The target was a Vibrio protein annotated with phenylacetate-CoA ligase activity.

Target sequence: MLTEKEAKILFEDPIDIDKIKDQIPKESHDIFKQRAKMDDDKYNDSLIAFLKYIAITSLLDKGRFIPVNIDADNVWHEFILQTEFYRNFCHNILPGKRFIDHLSVGFNYYKDKKDFNEEETVKHLIEWLGFHYGYFGHFVDKDFEYWSCLGFLKKEMNMNLDDINKHAEKVYFEMYDEKLKILKKINC

Starting minibinder: MSIYEKALTKGFYDFSKGIISNEEADELQEDLYIEIEDDDEKEELLRLYLKLKRLQMKGKLEDYFN

Predicted structure:
């Protein structure tokens, strides 16, 4: 369920990941890549997954589990370690214009806990499918490497990429309808 | 292409020519969406809208009309 604040903000403006990436100084990218110990391809792919996640997260009221893999999370850690850069990034570059704290646990960490609830976890990752489709379109095969939640869907729910993308569209459509219903109620 | 999709395309064409604002094009999409009764037609309008908005974001909307 979307909050009233989320309904007003989500899907109002597109998110341009390439623009966000270009707003980060080249020198900062060089530091992040070197400190994360990644080559150019690994850094770029990990960075894009991280940027998609953090940009959407900046627009949300409630914390969500982290749907991206350890490589994307490692890029996030390197961003945080550059403290003055990270404050500026959160407040001036991210669409939500607010500080994002790294207190959430990743999907794989959450899934591996002894108190794991499969139905609750599937419900939470469904939102991420809708967010991704609404902002960035379909997932591609490479996303299985960087979006940990997709591996779960494939292995545990027997969903291939086409199944996942069809479901992502439906989730987005339902979110869009919910957004309009909430906005109509507010404007009464 | 449905009459709703044609109307949305016309709206974004008019925006690209400076005839209407971006806000007016977005409002047109919402108005058309609410008017549609068929869920499949609603879904196709949203797909077209997302395509046009992504082109607009990349500065390539005029290429779509040429």
């Amino acid at each position: 369920m979307l909050t009233e604040k989320e309904a007003k903000i989500l899907f109002e403006d597109p998110i341009d990941i390439d623009k966000i990436k270009d707003q980060i100084p080249k020198e900062s990218h060089d530091i992040f890549k070197q400190r994360a110990k990644m080559d150019d391809d690994k850094y770029n792919d990990s960075l894009i997954a991280f940027l998609k996640y953090i940009a959407i997260t900046s627009l949300l009221d409630k914390g969500r589990f982290i749907p991206v893999n350890i490589d994307a999370d490692n890029v996030w850690h390197e961003f945080i370690l550059q403290t003055e850069f990270y404050r500026n990034f959160c407040h001036n570059i991210l669409p939500g214009k607010r500080f994002i704290d790294h207190l959430s646990v990743g999907f794989n960490y959450y899934k591996d806990k002894k108190d794991f609830n499969e139905e609750e976890t599937v419900k939470h990752l469904i939102e991420w499918l809708g967010f991704h489709y609404g902002y960035f379109g379909h997932f591609v095969d490479k996303d299985f490497e960087y979006w940990s939640c997709l591996g779960f869907l494939k292995k545990e729910m027997n969903m291939n990429l086409d199944d996942i993308n069809k479901h992502a569209e439906k989730v987005y459509f339902e979110m869009y309808d919910e957004k309009l219903k909430i906005l109509k109620k507010i404007n009464c | 292409m449905s009459i709703y999709e044609k109307a949305l395309t016309k709206g974004f064409y008019d925006f690209s020519k400076g005839i209407i604002s971006n806000e007016e094009a977005d409002e047109l999409q919402e108005d058309l969406y609410i008017e549609i009764e068929d869920d499949d037609e609603k879904e196709e309008l949203l797909r077209l809208y997302l395509k046009l908005k992504r082109l607009q974001m990349k500065g390539k909307l005029e290429d779509y009309f040429n």

All structures and effects on binding here came from prediction, and none was measured.

The first mutant was K58Y, at a lysine in the binder's third helix that formed salt bridges with the target's D16 and D18. It was predicted to underperform the starting design by a wide margin, and could not be placed reliably on the target. Tyrosine has no positive charge to offer those two carboxylates, which probably explained the loss.

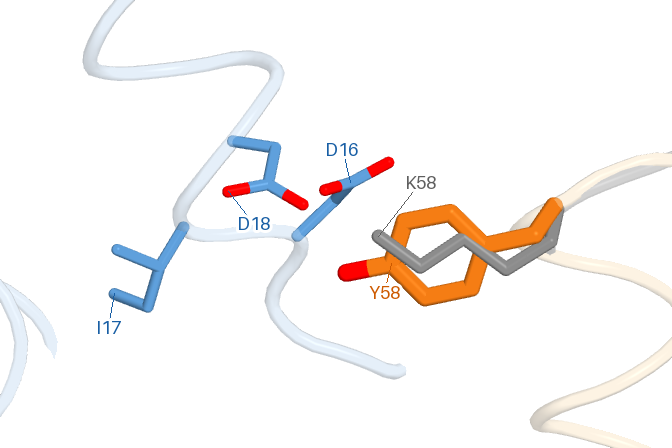
K58Y overlaid on the earlier pose near target D16, I17 and D18, with the old side chain gray, the new one orange and target residues blue. Dashes in these pictures mark polar contacts in a single prediction; some don't hold up in repeat predictions, and the text doesn't count them.

L46V shortened a leucine in the same helix that rested against the target's Y172, F173 and Y176. The replacement severely compromised predicted affinity and left the binding mode uncertain. Valine may have been too short to reach those rings, and its branched beta carbon also suits a helix less well.

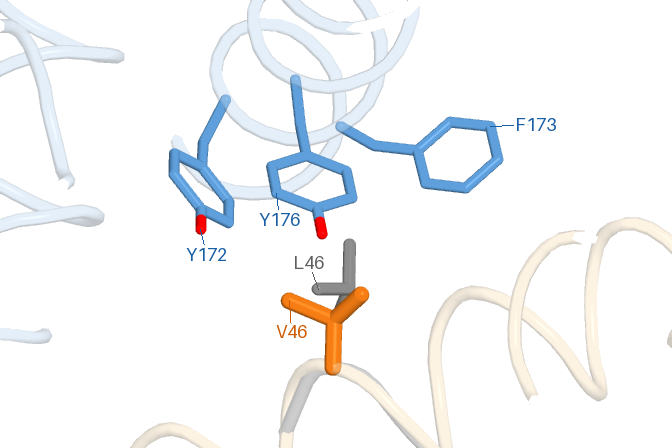
L46V overlaid on the earlier pose, with target Y172, F173 and Y176.

In the binder's second helix, E30A removed a glutamate that lay near the like charge of target E12. Judged against the starting design, its modelled hold was far looser, with no dependable pose. Relieving a repulsion might have been expected to help, and the starting contacts did not explain the result.

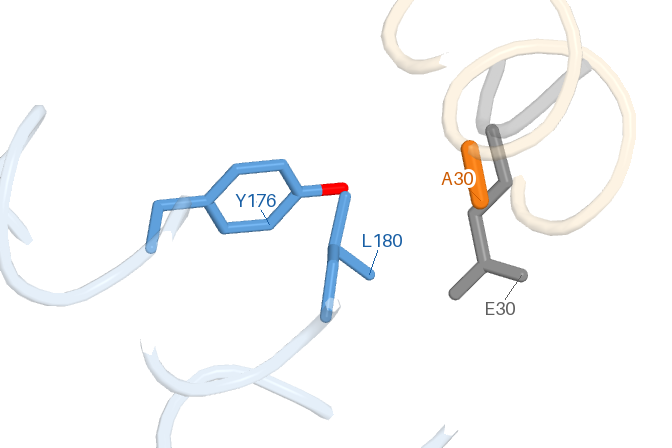
E30A with target Y176 and L180.

One turn earlier, D26N changed an aspartate that had no consistent contact with the target. For predicted binding it was beneficial, and this mutant became the best design so far. N26 hydrogen-bonded to the backbone of target E12, while the binder's N22 gained a hydrogen bond to D13 and its E30 settled against L180. Trading a carboxylate for a neutral amide that can donate hydrogen bonds probably let the helix approach the acidic loop.

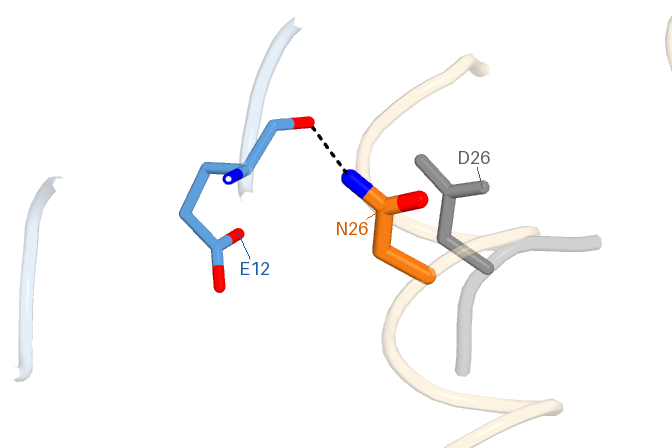
D26N with target E12.

With N26 carried forward, R47Q replaced a third-helix arginine that paired with target E169 and leaned on F173. The model made it a far inferior binder and found no convincing placement. Glutamine is polar but shorter and uncharged, so it could not have kept the salt bridge.

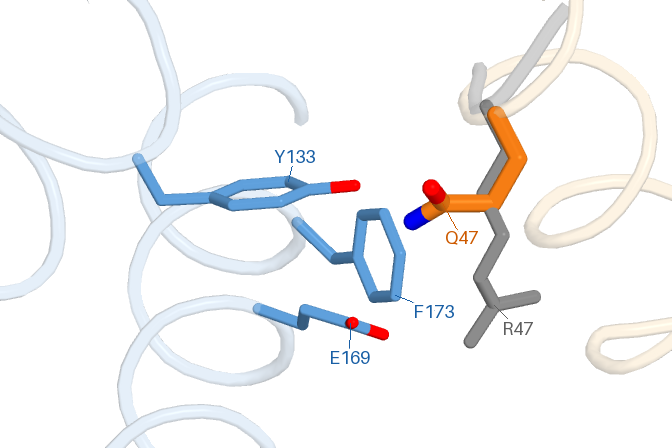
R47Q overlaid on the earlier pose, with target Y133, E169 and F173.

L50M altered the third-helix leucine nestled against the target's Y133 and Y172. Following this replacement, the target was predicted to be bound less well than by the best design so far. Methionine touched both tyrosines too, so the difference perhaps lay in shape or in the cost of ordering a more flexible chain.

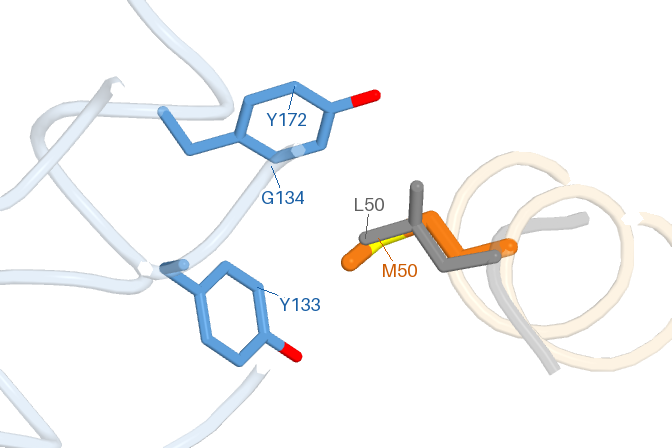
L50M with target Y133, G134 and Y172.

L50Y put an aromatic ring in place of that same leucine, beside target Y133 and Y172. The binder bearing it fell far short of the best design so far in the prediction, and its position was unresolved. A large, rigid ring probably could not fit where leucine had.

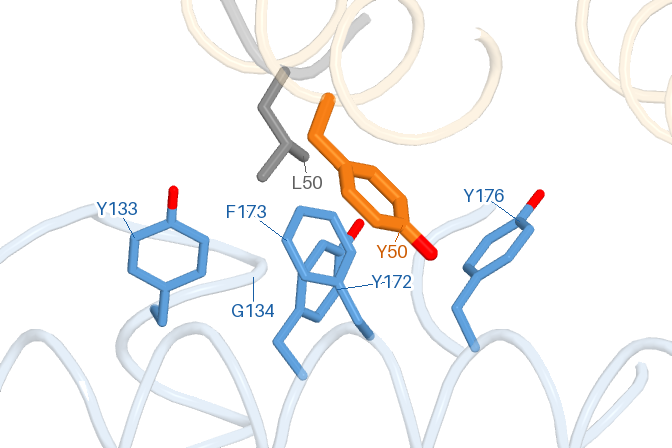
L50Y with target Y133, G134, Y172, F173 and Y176.

Y33N replaced a second-helix tyrosine that lay against target Y176, D177 and L180 and hydrogen-bonded to D177. It sharply reduced computed affinity, and no trustworthy complex emerged. Asparagine can form hydrogen bonds, but presumably lacked both the reach and the broad packing surface of tyrosine.

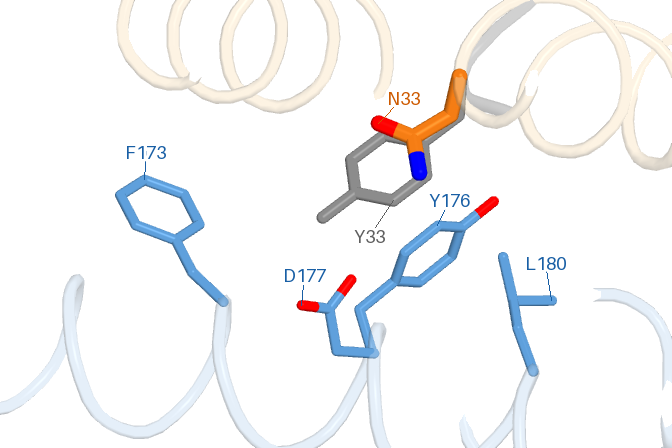
Y33N overlaid on the earlier pose, with target F173, Y176, D177 and L180.

N26I exchanged the binder amide that bonded to the backbone of target E12 for a hydrocarbon. Against the best design so far, its predicted grip was looser. Isoleucine still touched E12 but made no hydrogen bond, suggesting that asparagine had contributed more than the mere removal of a negative charge.

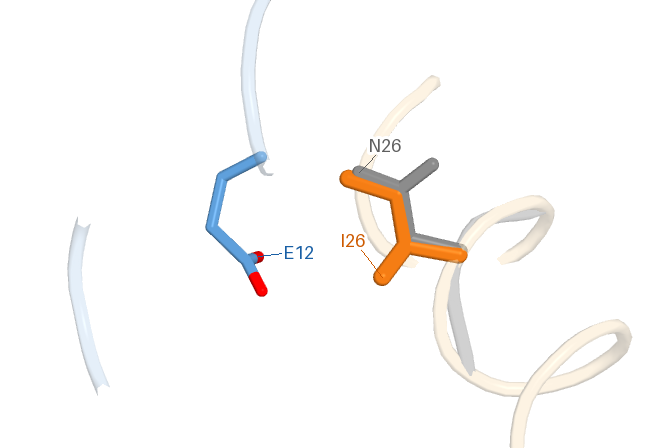
N26I with target E12.

Y33F removed only the hydroxyl from the binder tyrosine that contacted target Y176, D177 and L180. For binding, this was predicted to be strongly detrimental, with no reliable docking arrangement. Since the ring was retained, the result pointed to the hydrogen bond with D177 as an important part of tyrosine's role.

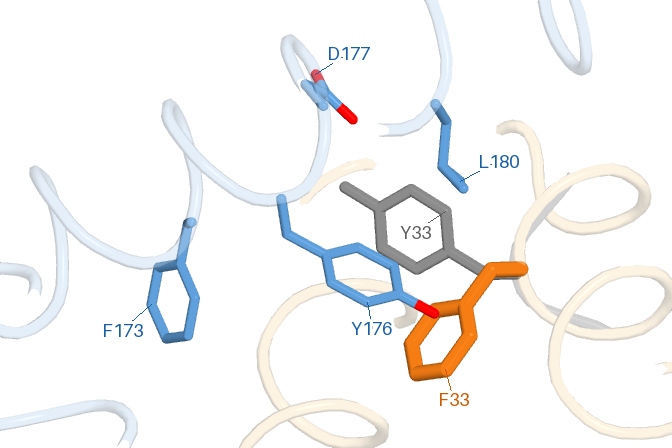
Y33F overlaid on the earlier pose, with target F173, Y176, D177 and L180.

Q29N shortened a second-helix glutamine that had hydrogen-bonded to target Y176 in the starting design but now only grazed it. With N29 installed alongside N26, the binder was predicted to be superior, and it became the best design so far. Asparagine restored the bond to Y176, perhaps because the shorter chain held its amide at a better distance.

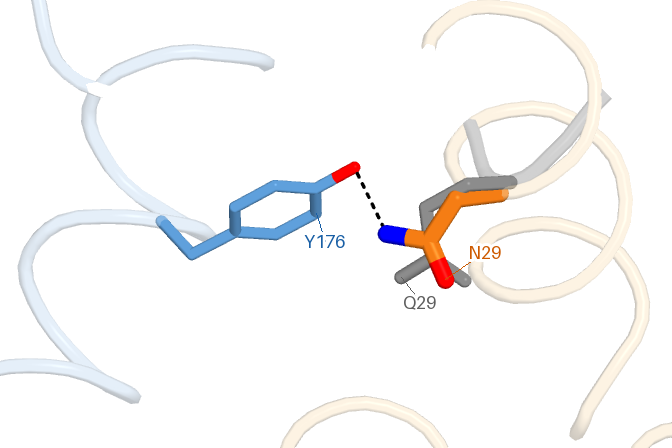
Q29N with target Y176.

On that background, M57F changed a third-helix methionine lying across the target's P14, I15 and D16. The target was expected to be bound about as well as before, and the replacement was not kept. Phenylalanine retained the contacts with P14 and D16 but not I15, so this loop seemed to accept either nonpolar shape.

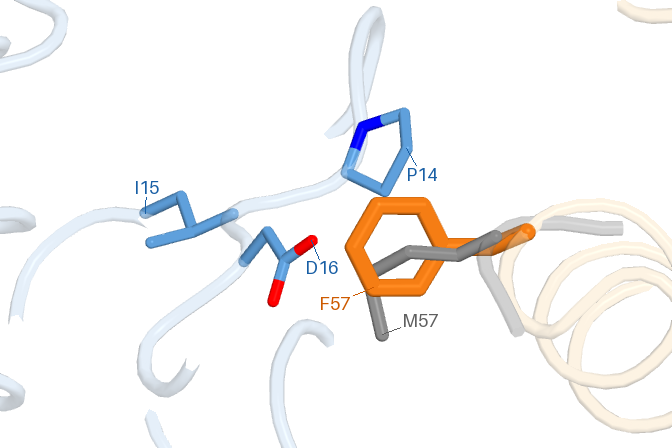
M57F with target P14, I15 and D16.

E30Y revisited the binder's glutamate near target E12, which by now also lay against L180 and formed a salt bridge with K185. This mutant greatly underperformed the best design so far in the model and had no well-defined pose. Losing the salt bridge may have contributed, though alanine had also fared badly before that bridge appeared, so it was unlikely to be the whole explanation.

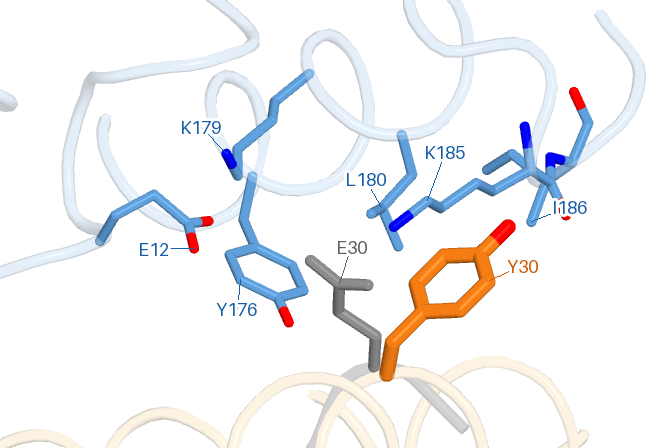
E30Y overlaid on the earlier pose, with target E12, Y176, K179, L180, K185 and I186.

Q56K placed a positive charge at a third-helix position with no persistent target contact. It boosted predicted affinity and joined N26 and N29 in the best design so far. The lysine made no lasting contact either, so the contacts did not account for the gain. A longer-range attraction to the target's acidic loop was one possibility.

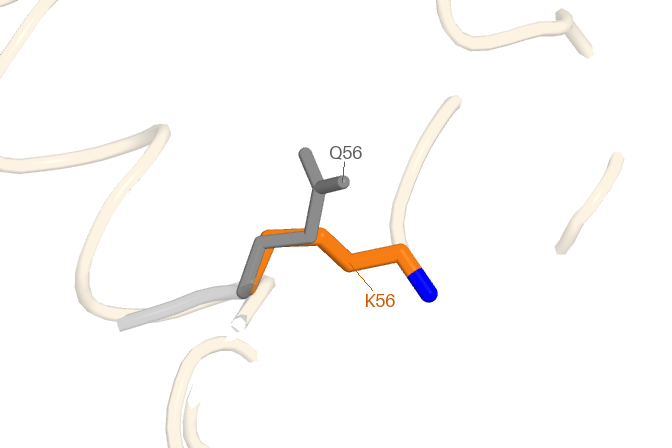
Q56K, with no target residue close enough to be drawn.

L50R introduced a charge at the binder leucine that now sat against target Y133, G134 and Y172. Its computed hold was much looser than that of the best design so far, and its placement was doubtful. Arginine is long and costly to bury. Together with methionine and tyrosine, it suggested a site closely matched to leucine's compact, nonpolar shape.

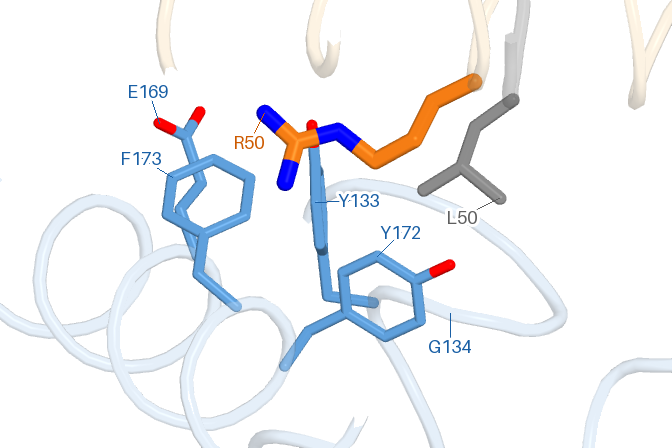
L50R overlaid on the earlier pose, with target Y133, G134, E169, Y172 and F173.

R47L made the binder's partner for target E169 and F173 purely hydrophobic. The predicted effect on binding was highly detrimental, and the model could not settle on a complex. Neither polar glutamine nor nonpolar leucine had stood in for arginine, implying that its charge and reach toward E169 mattered.

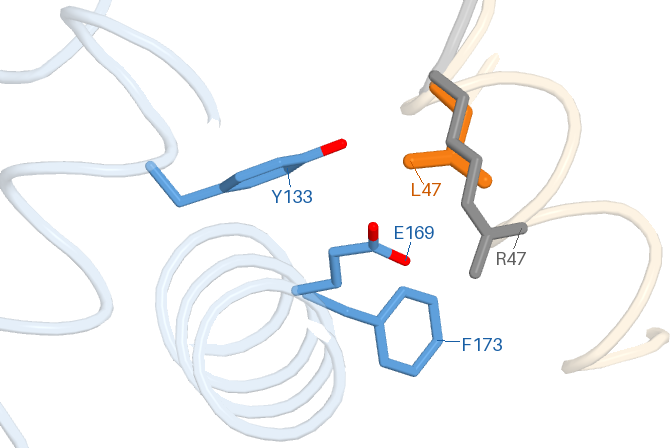
R47L with target Y133, E169 and F173.

L46M lengthened the binder leucine that met target Y172, F173 and Y176. With it installed, the design was predicted to be an inferior binder and was set aside. Methionine kept all three contacts, but the surrounding interface shifted. The binder's N29 lost its bond to Y176 and L50 lost touch with G134, while E30 moved away from E12 and against K185, and Y33 gained packing against D177. As with valine, a different shape here seemed to upset the seating of the helices.

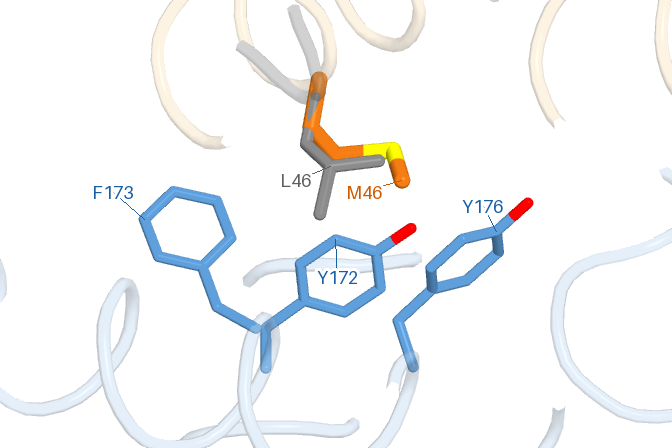
L46M with target Y172, F173 and Y176.

The best design overall carried D26N, Q29N and Q56K. It was predicted to bind far better than the starting design, with a confidently modelled interface.

Final sequence: MSIYEKALTKGFYDFSKGIISNEEANELNEDLYIEIEDDDEKEELLRLYLKLKRLKMKGKLEDYFN

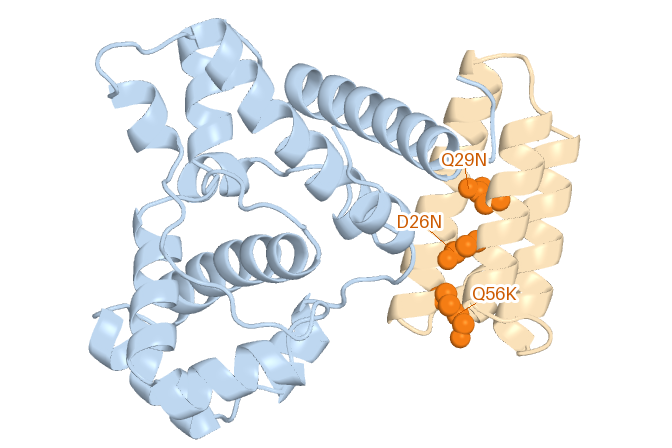
The final complex, with the target pale blue, the binder pale orange and side chains that differ from the start as orange spheres.

The predictions favored leucines at binder positions 46 and 50 against the target's aromatic surface of Y133, Y172, F173 and Y176, where every other shape tried did worse. Around them, they favored tyrosine at 33 with its hydroxyl for D177, arginine at 47 for E169 and, on the evidence of one replacement, lysine at 58, which initially paired with D16 and D18. Short neutral amides suited position 26, for the E12 backbone, and position 29, for Y176. Glutamate was preferred at 30 despite nearby E12, lysine helped at 56 without direct contact, and 57 accepted methionine or phenylalanine. The changes to avoid were reshaping the two leucines, removing those charges or the tyrosine hydroxyl, and putting an acidic or purely hydrophobic side chain at 26.